The starting design, a 65-residue minibinder, sat against the YrdC-like domain of Bacillus subtilis threonylcarbamoyl-AMP synthase through a helix, a strand and an acidic loop. All structures and binding changes described here were computed, not measured.

Target sequence: DPQIAQAAALLRENEVVAFPTETVYGLGANAKNTDAVKKIYEAKGRPSDNPLIVHIADISQLEDLTGPAPEKAKTLMKRFWPGALTLILPCKPDALSPRVTAGLETVAIRMPDHPLALALIRESGLPIAAPSANLSGKPSPTKAEHVAHDLDGRIAGIVDGGPTGIGVESTVLSCADDIPVLLRPGGI

Starting binder: EKLTFEEFEKKYGKENPEKMKIIRELVKFFKENGLKDIRAPYPKEDYDDDDDYLNGDYKIIEIDF

This is the structural model for those sequences.
Amino acid sequence: DPQIAQAAALLRENEVVAFPTETVYGLGANAKNTDAVKKIYEAKGRPSDNPLIVHIADISQLEDLTGPAPEKAKTLMKRFWPGALTLILPCKPDALSPRVTAGLETVAIRMPDHPLALALIRESGLPIAAPSANLSGKPSPTKAEHVAHDLDGRIAGIVDGGPTGIGVESTVLSCADDIPVLLRPGGI
Amino acid sequence: EKLTFEEFEKKYGKENPEKMKIIRELVKFFKENGLKDIRAPYPKEDYDDDDDYLNGDYKIIEIDF
């Protein structure tokens, strides 16, 4: 898909690109590059004090990002990934831009269940930090035209995958402690 | 605050049935995998994007099942 090759090249050049998931469109950037991540906040008009969700396409990408996953997290990954579940796990030191983790020792990670998202992440070769692709304070977008309405002129590209299926953000569940913490019920 | 899942569902389940459906599914999954509790924030307002899940005034409720 030529739009995927073009978008992946932009991500490798540390530009920001919107892309579909099964929940909402995300605004993605190279999670290892602080300047790329700053462009997310600039485009959205969003305070930079909250962590971003990192999107991956393959479990093998976790090794460089996290410490050993708890058994409950592995079970959740097997059951729900790819899918609308975001897991918060311990983060290896220096694995990601500190703007992604917001200074925490944990990282929020998701494997999206959308063929274009997975293809984009694979083609880029990067972990992709991505909040929803809306101006801060606006509804999360479920169509490429919503993304363009909010962010046109502020971002390098949009992968158009049509309308999203679920239309609500992911569920966020922390597995950083012994008892899981459900921080946000959402899609699953 | 500690509640059983029945108490949590009774107290909060009518306010947002769609979110309660997801919580119920996770509780069922955790029961099937030998876990007996989770923690959840309440009250917690809806978010404007994926990354606002840490913001806001809320308390953590421990839910036993």

The binder's second helix laid Leu26, Phe29 and Phe30 on a nonpolar target surface that included Leu76, Phe80, Leu173 and Leu182. In its second strand, Arg39 formed backbone hydrogen bonds with target Pro180 and Leu182. In the following loop, Asp49 and Asp50 made salt bridges to target Lys44 and Arg184, respectively, while binder Tyr53 rested among target Ile53, Ile88, Val172 and Leu183. Each variant made replacements in the baseline, the best binder up to that point.

Binding with phenylalanine in place of Lys19 probably worsened in the prediction. The ring kept this helix position's contact with target Pro185 and added Leu182. Elsewhere, binder Asp50 lost its salt bridge and Leu26 left target Ile188, which may have outweighed the added packing. Lys19 stayed.

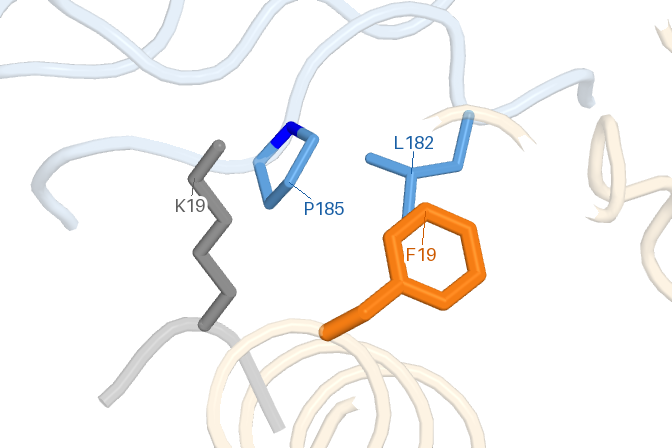
Phenylalanine in place of Lys19 near target Leu182 and Pro185, with the old side chain gray, the new one orange and target residues blue. In every panel, a dashed line is a polar contact in that particular model; some don't hold up in repeat predictions, and the text doesn't count them.

The computed verdict on glutamine in place of Asp50 was essentially unchanged binding. In the loop, aspartate had paired with target Arg184 but also lay near the negative Glu169. Glutamine gave up both attraction and repulsion, kept the backbone hydrogen bond to Arg184 and bonded to target Ser140. These effects plausibly cancelled, and the baseline stood.

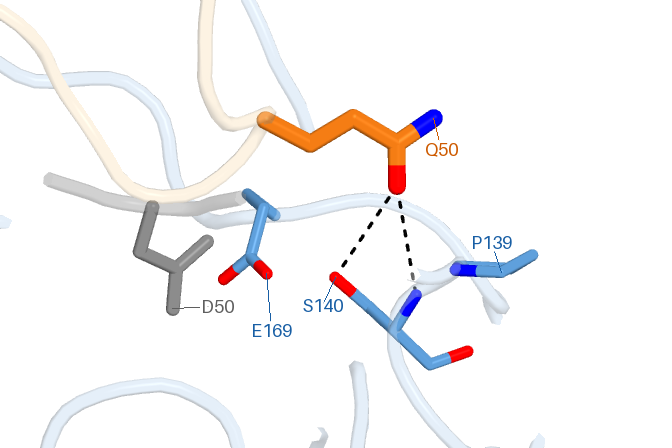
Glutamine in place of Asp50, with target Pro139, Ser140 and Glu169.

Modeling suggested that, with alanine in place of Asp37, the binder gained affinity. Both residues lay against target Ile179 from the strand, and no new contact explained the gain. Removing a charge beside a nonpolar side chain may have lowered the cost of shedding water. This variant became the baseline.

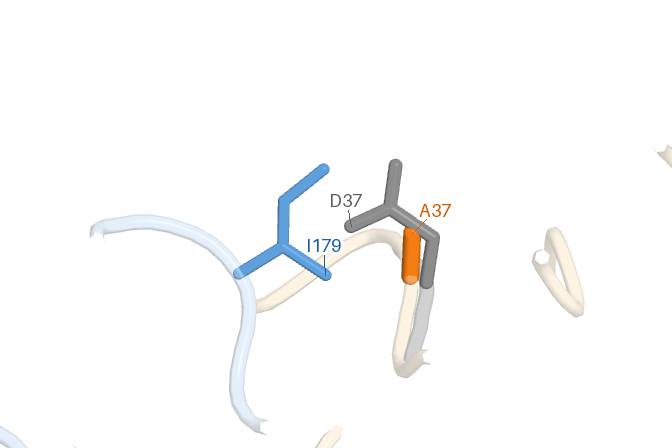
Alanine in place of Asp37, beside target Ile179.

Tyrosine in place of Ala37 rendered the binder about as potent as the baseline in the model. The ring still met target Ile179, while binder Arg39 lost its packing against Ile179 and Val181. Extra bulk apparently offered no net benefit, consistent with charge removal having been what mattered here. Ala37 was kept.

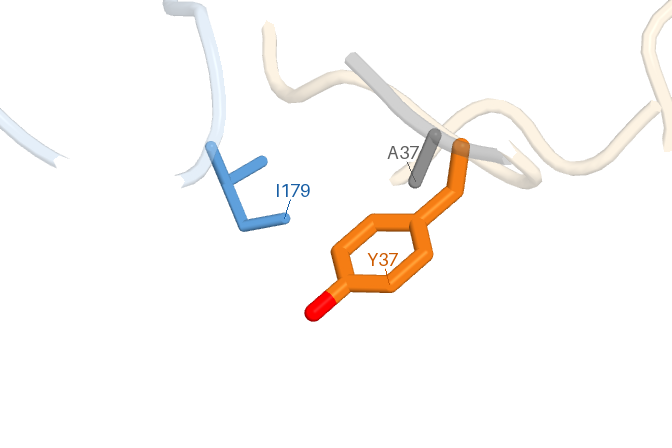
Tyrosine in place of Ala37, beside target Ile179.

Predicted binding by the variant with leucine in place of the binder's Lys44 resembled that of the baseline. Lysine had only grazed target Leu183, and leucine only grazed Pro185, so this loop position seemed too peripheral to reward a hydrophobic side chain. The replacement was not adopted.

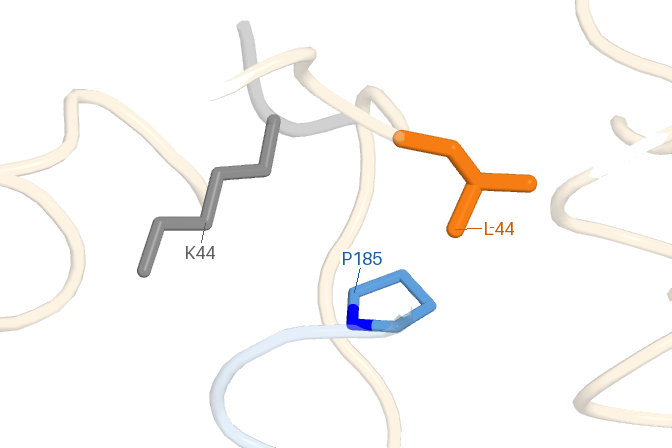
Leucine in place of binder Lys44, near target Pro185.

Glutamine in place of Glu25, tyrosine in place of Arg39 and threonine in place of Asn55 were together expected to lower affinity. Gln25 lost the helix's salt bridge to target Arg79. Tyr39 leaned on target Leu182 and Pro185 without arginine's backbone hydrogen bonds, although binder Ile38 picked one up. Thr55 gained contact with target Pro51 and Leu104. The lost polar pairings may have dominated, but this variant could not separate the effects and was dropped.

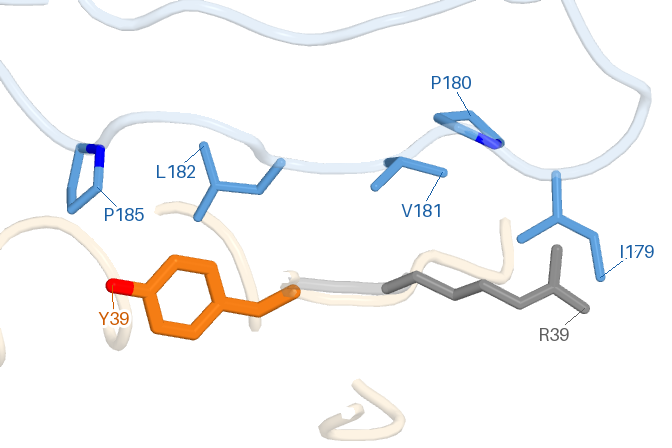
Tyrosine in place of Arg39, with target Ile179 through Leu182 and Pro185.

Binding with glutamine in place of Phe30, tryptophan in place of Ala40 and glutamine in place of Asp52 was predicted to worsen greatly. Phe30 had covered target Leu76, Leu173 and Pro180, a nonpolar patch that the polar glutamine scarcely reached. Trp40 merely brushed target Leu182, and Gln52 settled against target Asn50. Losing the phenyl ring was a likely cause, though it was not tested alone. The baseline remained.

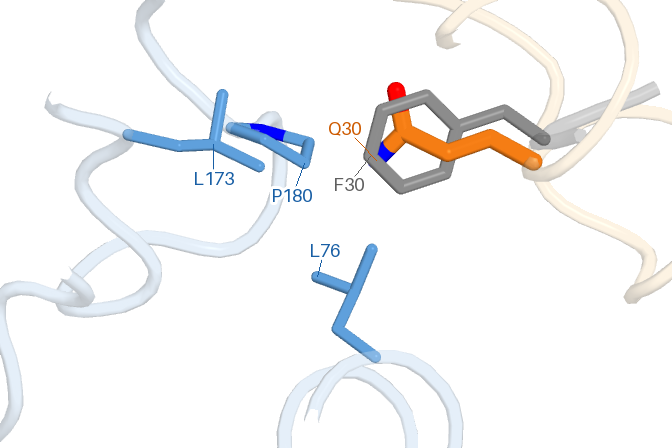
Glutamine in place of Phe30, with target Leu76, Leu173 and Pro180.

The modelled verdict on valine in place of Phe30, tyrosine in place of Ile38 and lysine in place of Asp50 was sharply reduced binding. The binder could not be placed reliably, so no new contacts could explain the result. A smaller residue at the nonpolar patch, a larger one by target Pro180 and a positive charge near target Arg184 were all possible liabilities. None was carried forward.

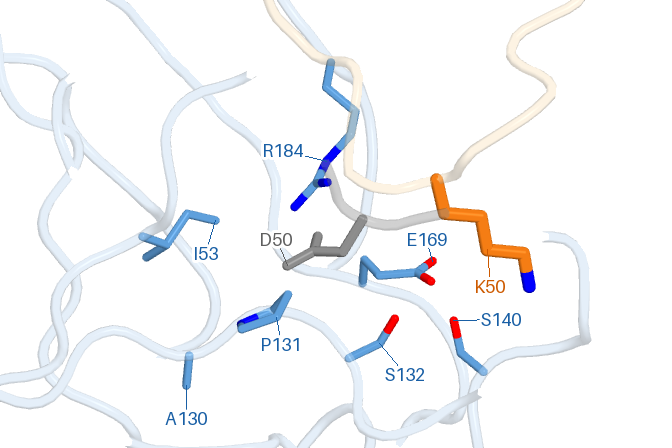
Lysine in place of Asp50, with target residues including Ser132, Glu169 and Arg184.

Modeling suggested that, with glutamine in place of Asp50, now on the Ala37 baseline, the binder lost a little affinity. Glutamine again traded the salt bridge to target Arg184 for hydrogen bonds, here to Ser140 and Glu169. Binder Glu25 and Leu26 also lost contacts, which may have tipped a nearly even exchange. The baseline was retained.

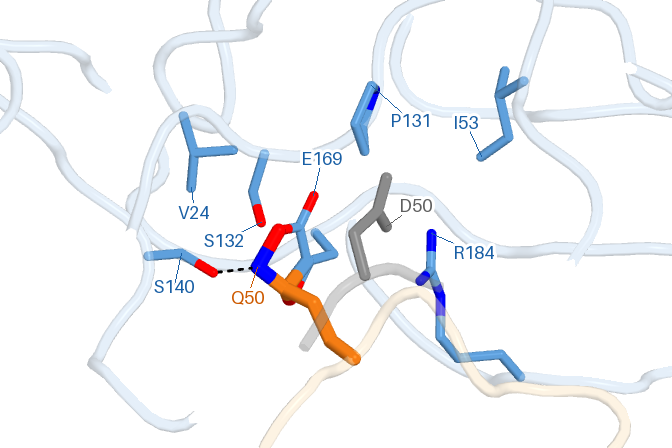
Glutamine in place of Asp50, with target residues including Ser140, Glu169 and Arg184.

Leucine in place of Phe29, valine in place of Asp50 and asparagine in place of Asp52 rendered the binder slightly more potent in the prediction. The binder shifted on the target. Phe29 had spanned target Thr75, Leu76, Arg79 and Phe80, whereas Leu29 met Phe80 and Ile188, and binder Leu26 now reached target Thr171 and Pro185. Val50 lay against target Ile53 and Arg184, with neither the salt bridge nor the repulsion from Glu169. Asn52 stayed at the fringe of target Asn50. No single replacement could be credited, and all three entered the baseline.

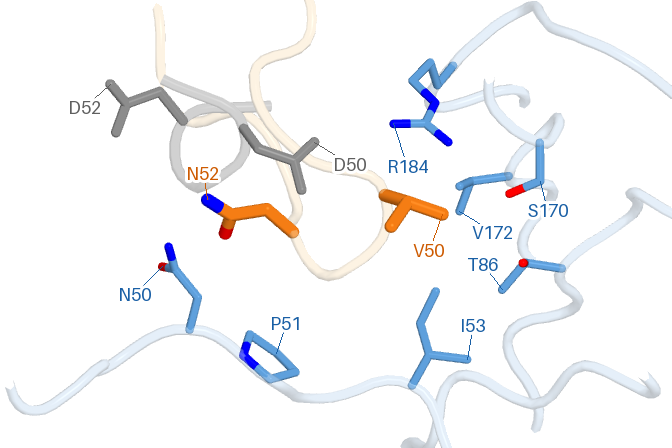
Valine in place of Asp50 and asparagine in place of Asp52, with target residues including Asn50, Ile53 and Arg184.

Computed binding by the variant with aspartate in place of Val50 surpassed that of the baseline. The restored aspartate did not return to its old partners. It formed salt bridges with target Lys44 and Arg46 and a hydrogen bond with Ser136. In the shifted arrangement, the carboxylate apparently found positive partners without the penalty of lying beside target Glu169. Asp50 was carried forward with Leu29, Ala37 and Asn52.

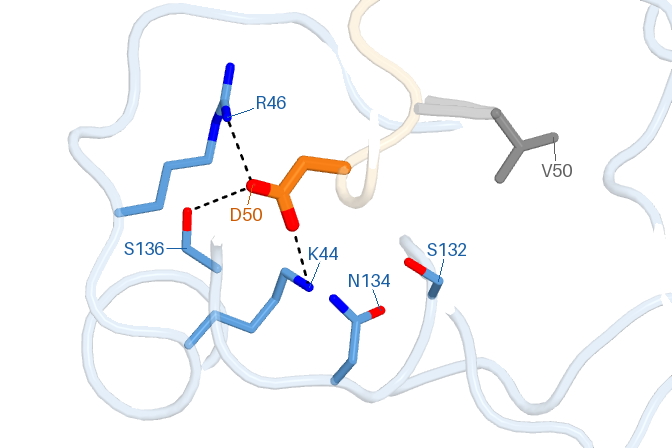
Aspartate in place of Val50, with target residues including Lys44, Arg46 and Ser136.

Valine in place of Ile22, aspartate in place of Leu35 and tryptophan in place of Tyr53 were expected to lower affinity. Val22 kept the helix's contact with target Pro185 but exchanged Gly186 for Ile188. Asp35 abandoned leucine's packing on target Leu76 and Pro180 for a salt bridge with Lys72. Trp53 kept tyrosine's partners and added target Pro51, Ile53 and Ala108. The broader ring and new charge pair apparently did not offset packing lost elsewhere, and the set was discarded.

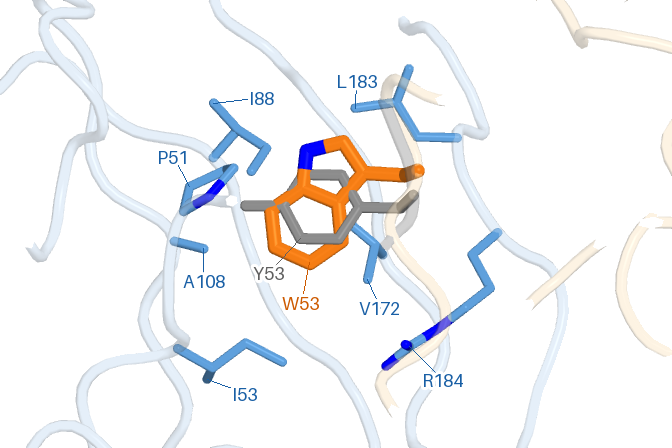
Tryptophan in place of Tyr53, with target residues including Ile53, Ile88, Val172 and Leu183.

Tyrosine in place of Arg39, this time alone, rendered the binder far less potent in the model. Arginine had lain along target Ile179 and Val181 while its backbone paired with Pro180 and Leu182. Tyrosine lost those interactions, resting instead on target Leu182 and Pro185, and the binder moved. Since tyrosine has the same backbone groups, its side chain probably disturbed the strand's alignment. Arg39 stayed.

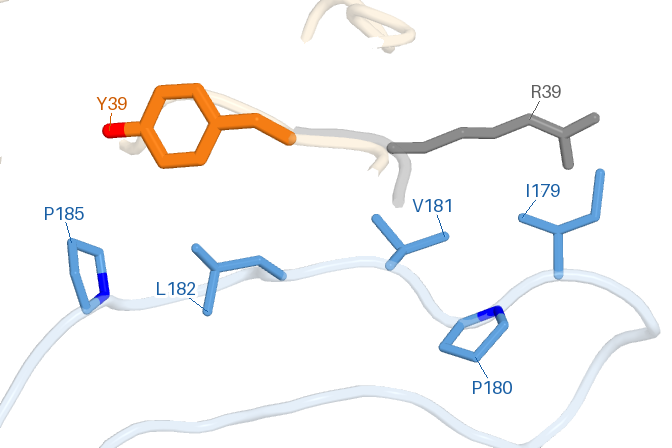
Tyrosine in place of Arg39, beside target Ile179 through Leu182 and Pro185.

Binding with asparagine in place of Leu35 was predicted to worsen. From the loop between helix and strand, leucine had covered target Leu76 and Pro180, while asparagine only skimmed Lys72 and Asp178. Aspartate had lost the same packing, suggesting that this position needed a nonpolar side chain. Leu35 was kept.

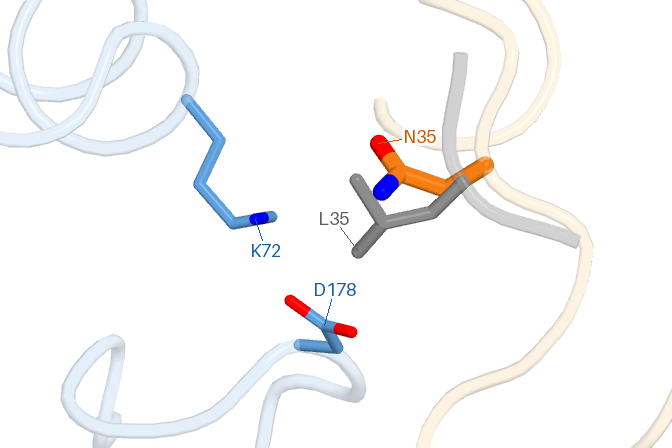
Asparagine in place of Leu35, near target Lys72 and Asp178.

The predicted verdict on phenylalanine in place of Ile22, glutamate in place of Asp48 and threonine in place of Asp49 was greatly reduced binding. Phe22 retained contact with target Pro185 and Gly186, and Glu48 also reached Pro185. Thr49 found no stable partner, losing aspartate's salt bridge to target Arg46 and backbone hydrogen bond to Ser132. The binder also shifted. The lost loop anchor or crowding around Pro185 may have been responsible, and the baseline stood.

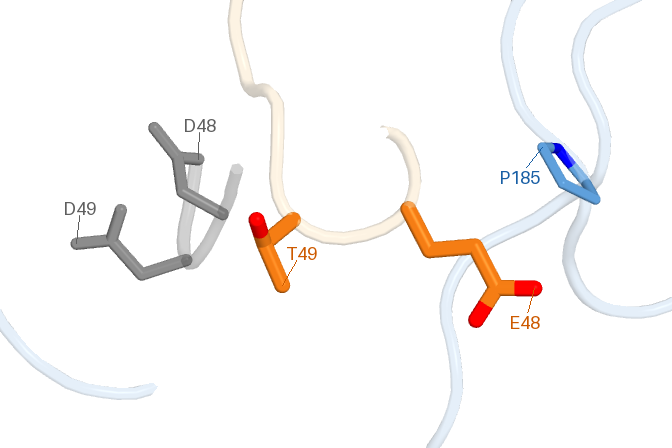
Threonine in place of Asp49 and glutamate in place of Asp48, with target Pro185.

The best design overall carried leucine in place of Phe29, alanine in place of Asp37 and asparagine in place of Asp52. It was predicted to bind far better than the start, with a confidently modelled interface.

Final binder: EKLTFEEFEKKYGKENPEKMKIIRELVKLFKENGLKAIRAPYPKEDYDDDDNYLNGDYKIIEIDF

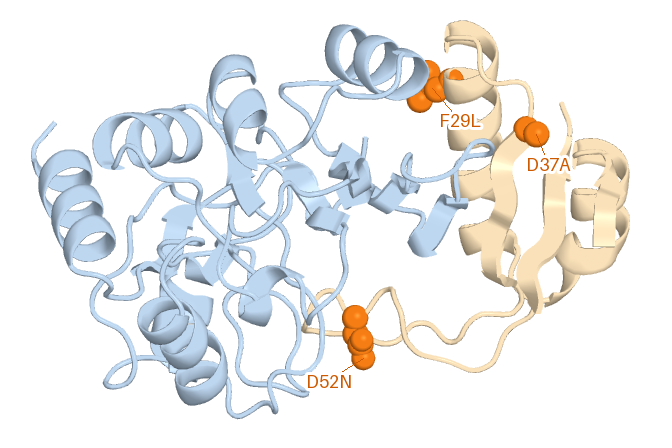
The final complex, with the target pale blue, the binder pale orange and side chains differing from the start as orange spheres.

The predictions favored a nonpolar helix face, with binder Ile22, Ile23, Leu26, Leu29 and Phe30 spread over target Phe80, Leu173, Leu182, Pro185 and Ile188, and binder Leu35 covering target Leu76 and Pro180. In the strand, they favored an uncharged residue at position 37, where alanine sufficed, and arginine at 39 with its backbone paired to the target. In the loop, they favored aspartates at 49 and 50 facing the target's basic Lys44 and Arg46 patch, with binder Tyr53 and Leu54 retained on nonpolar surface. The changes to avoid were tyrosine at 39, a polar residue at 35 and probably phenylalanine at 19. Giving up Phe30 or Asp49 also looked costly, though that evidence came only from combined replacements.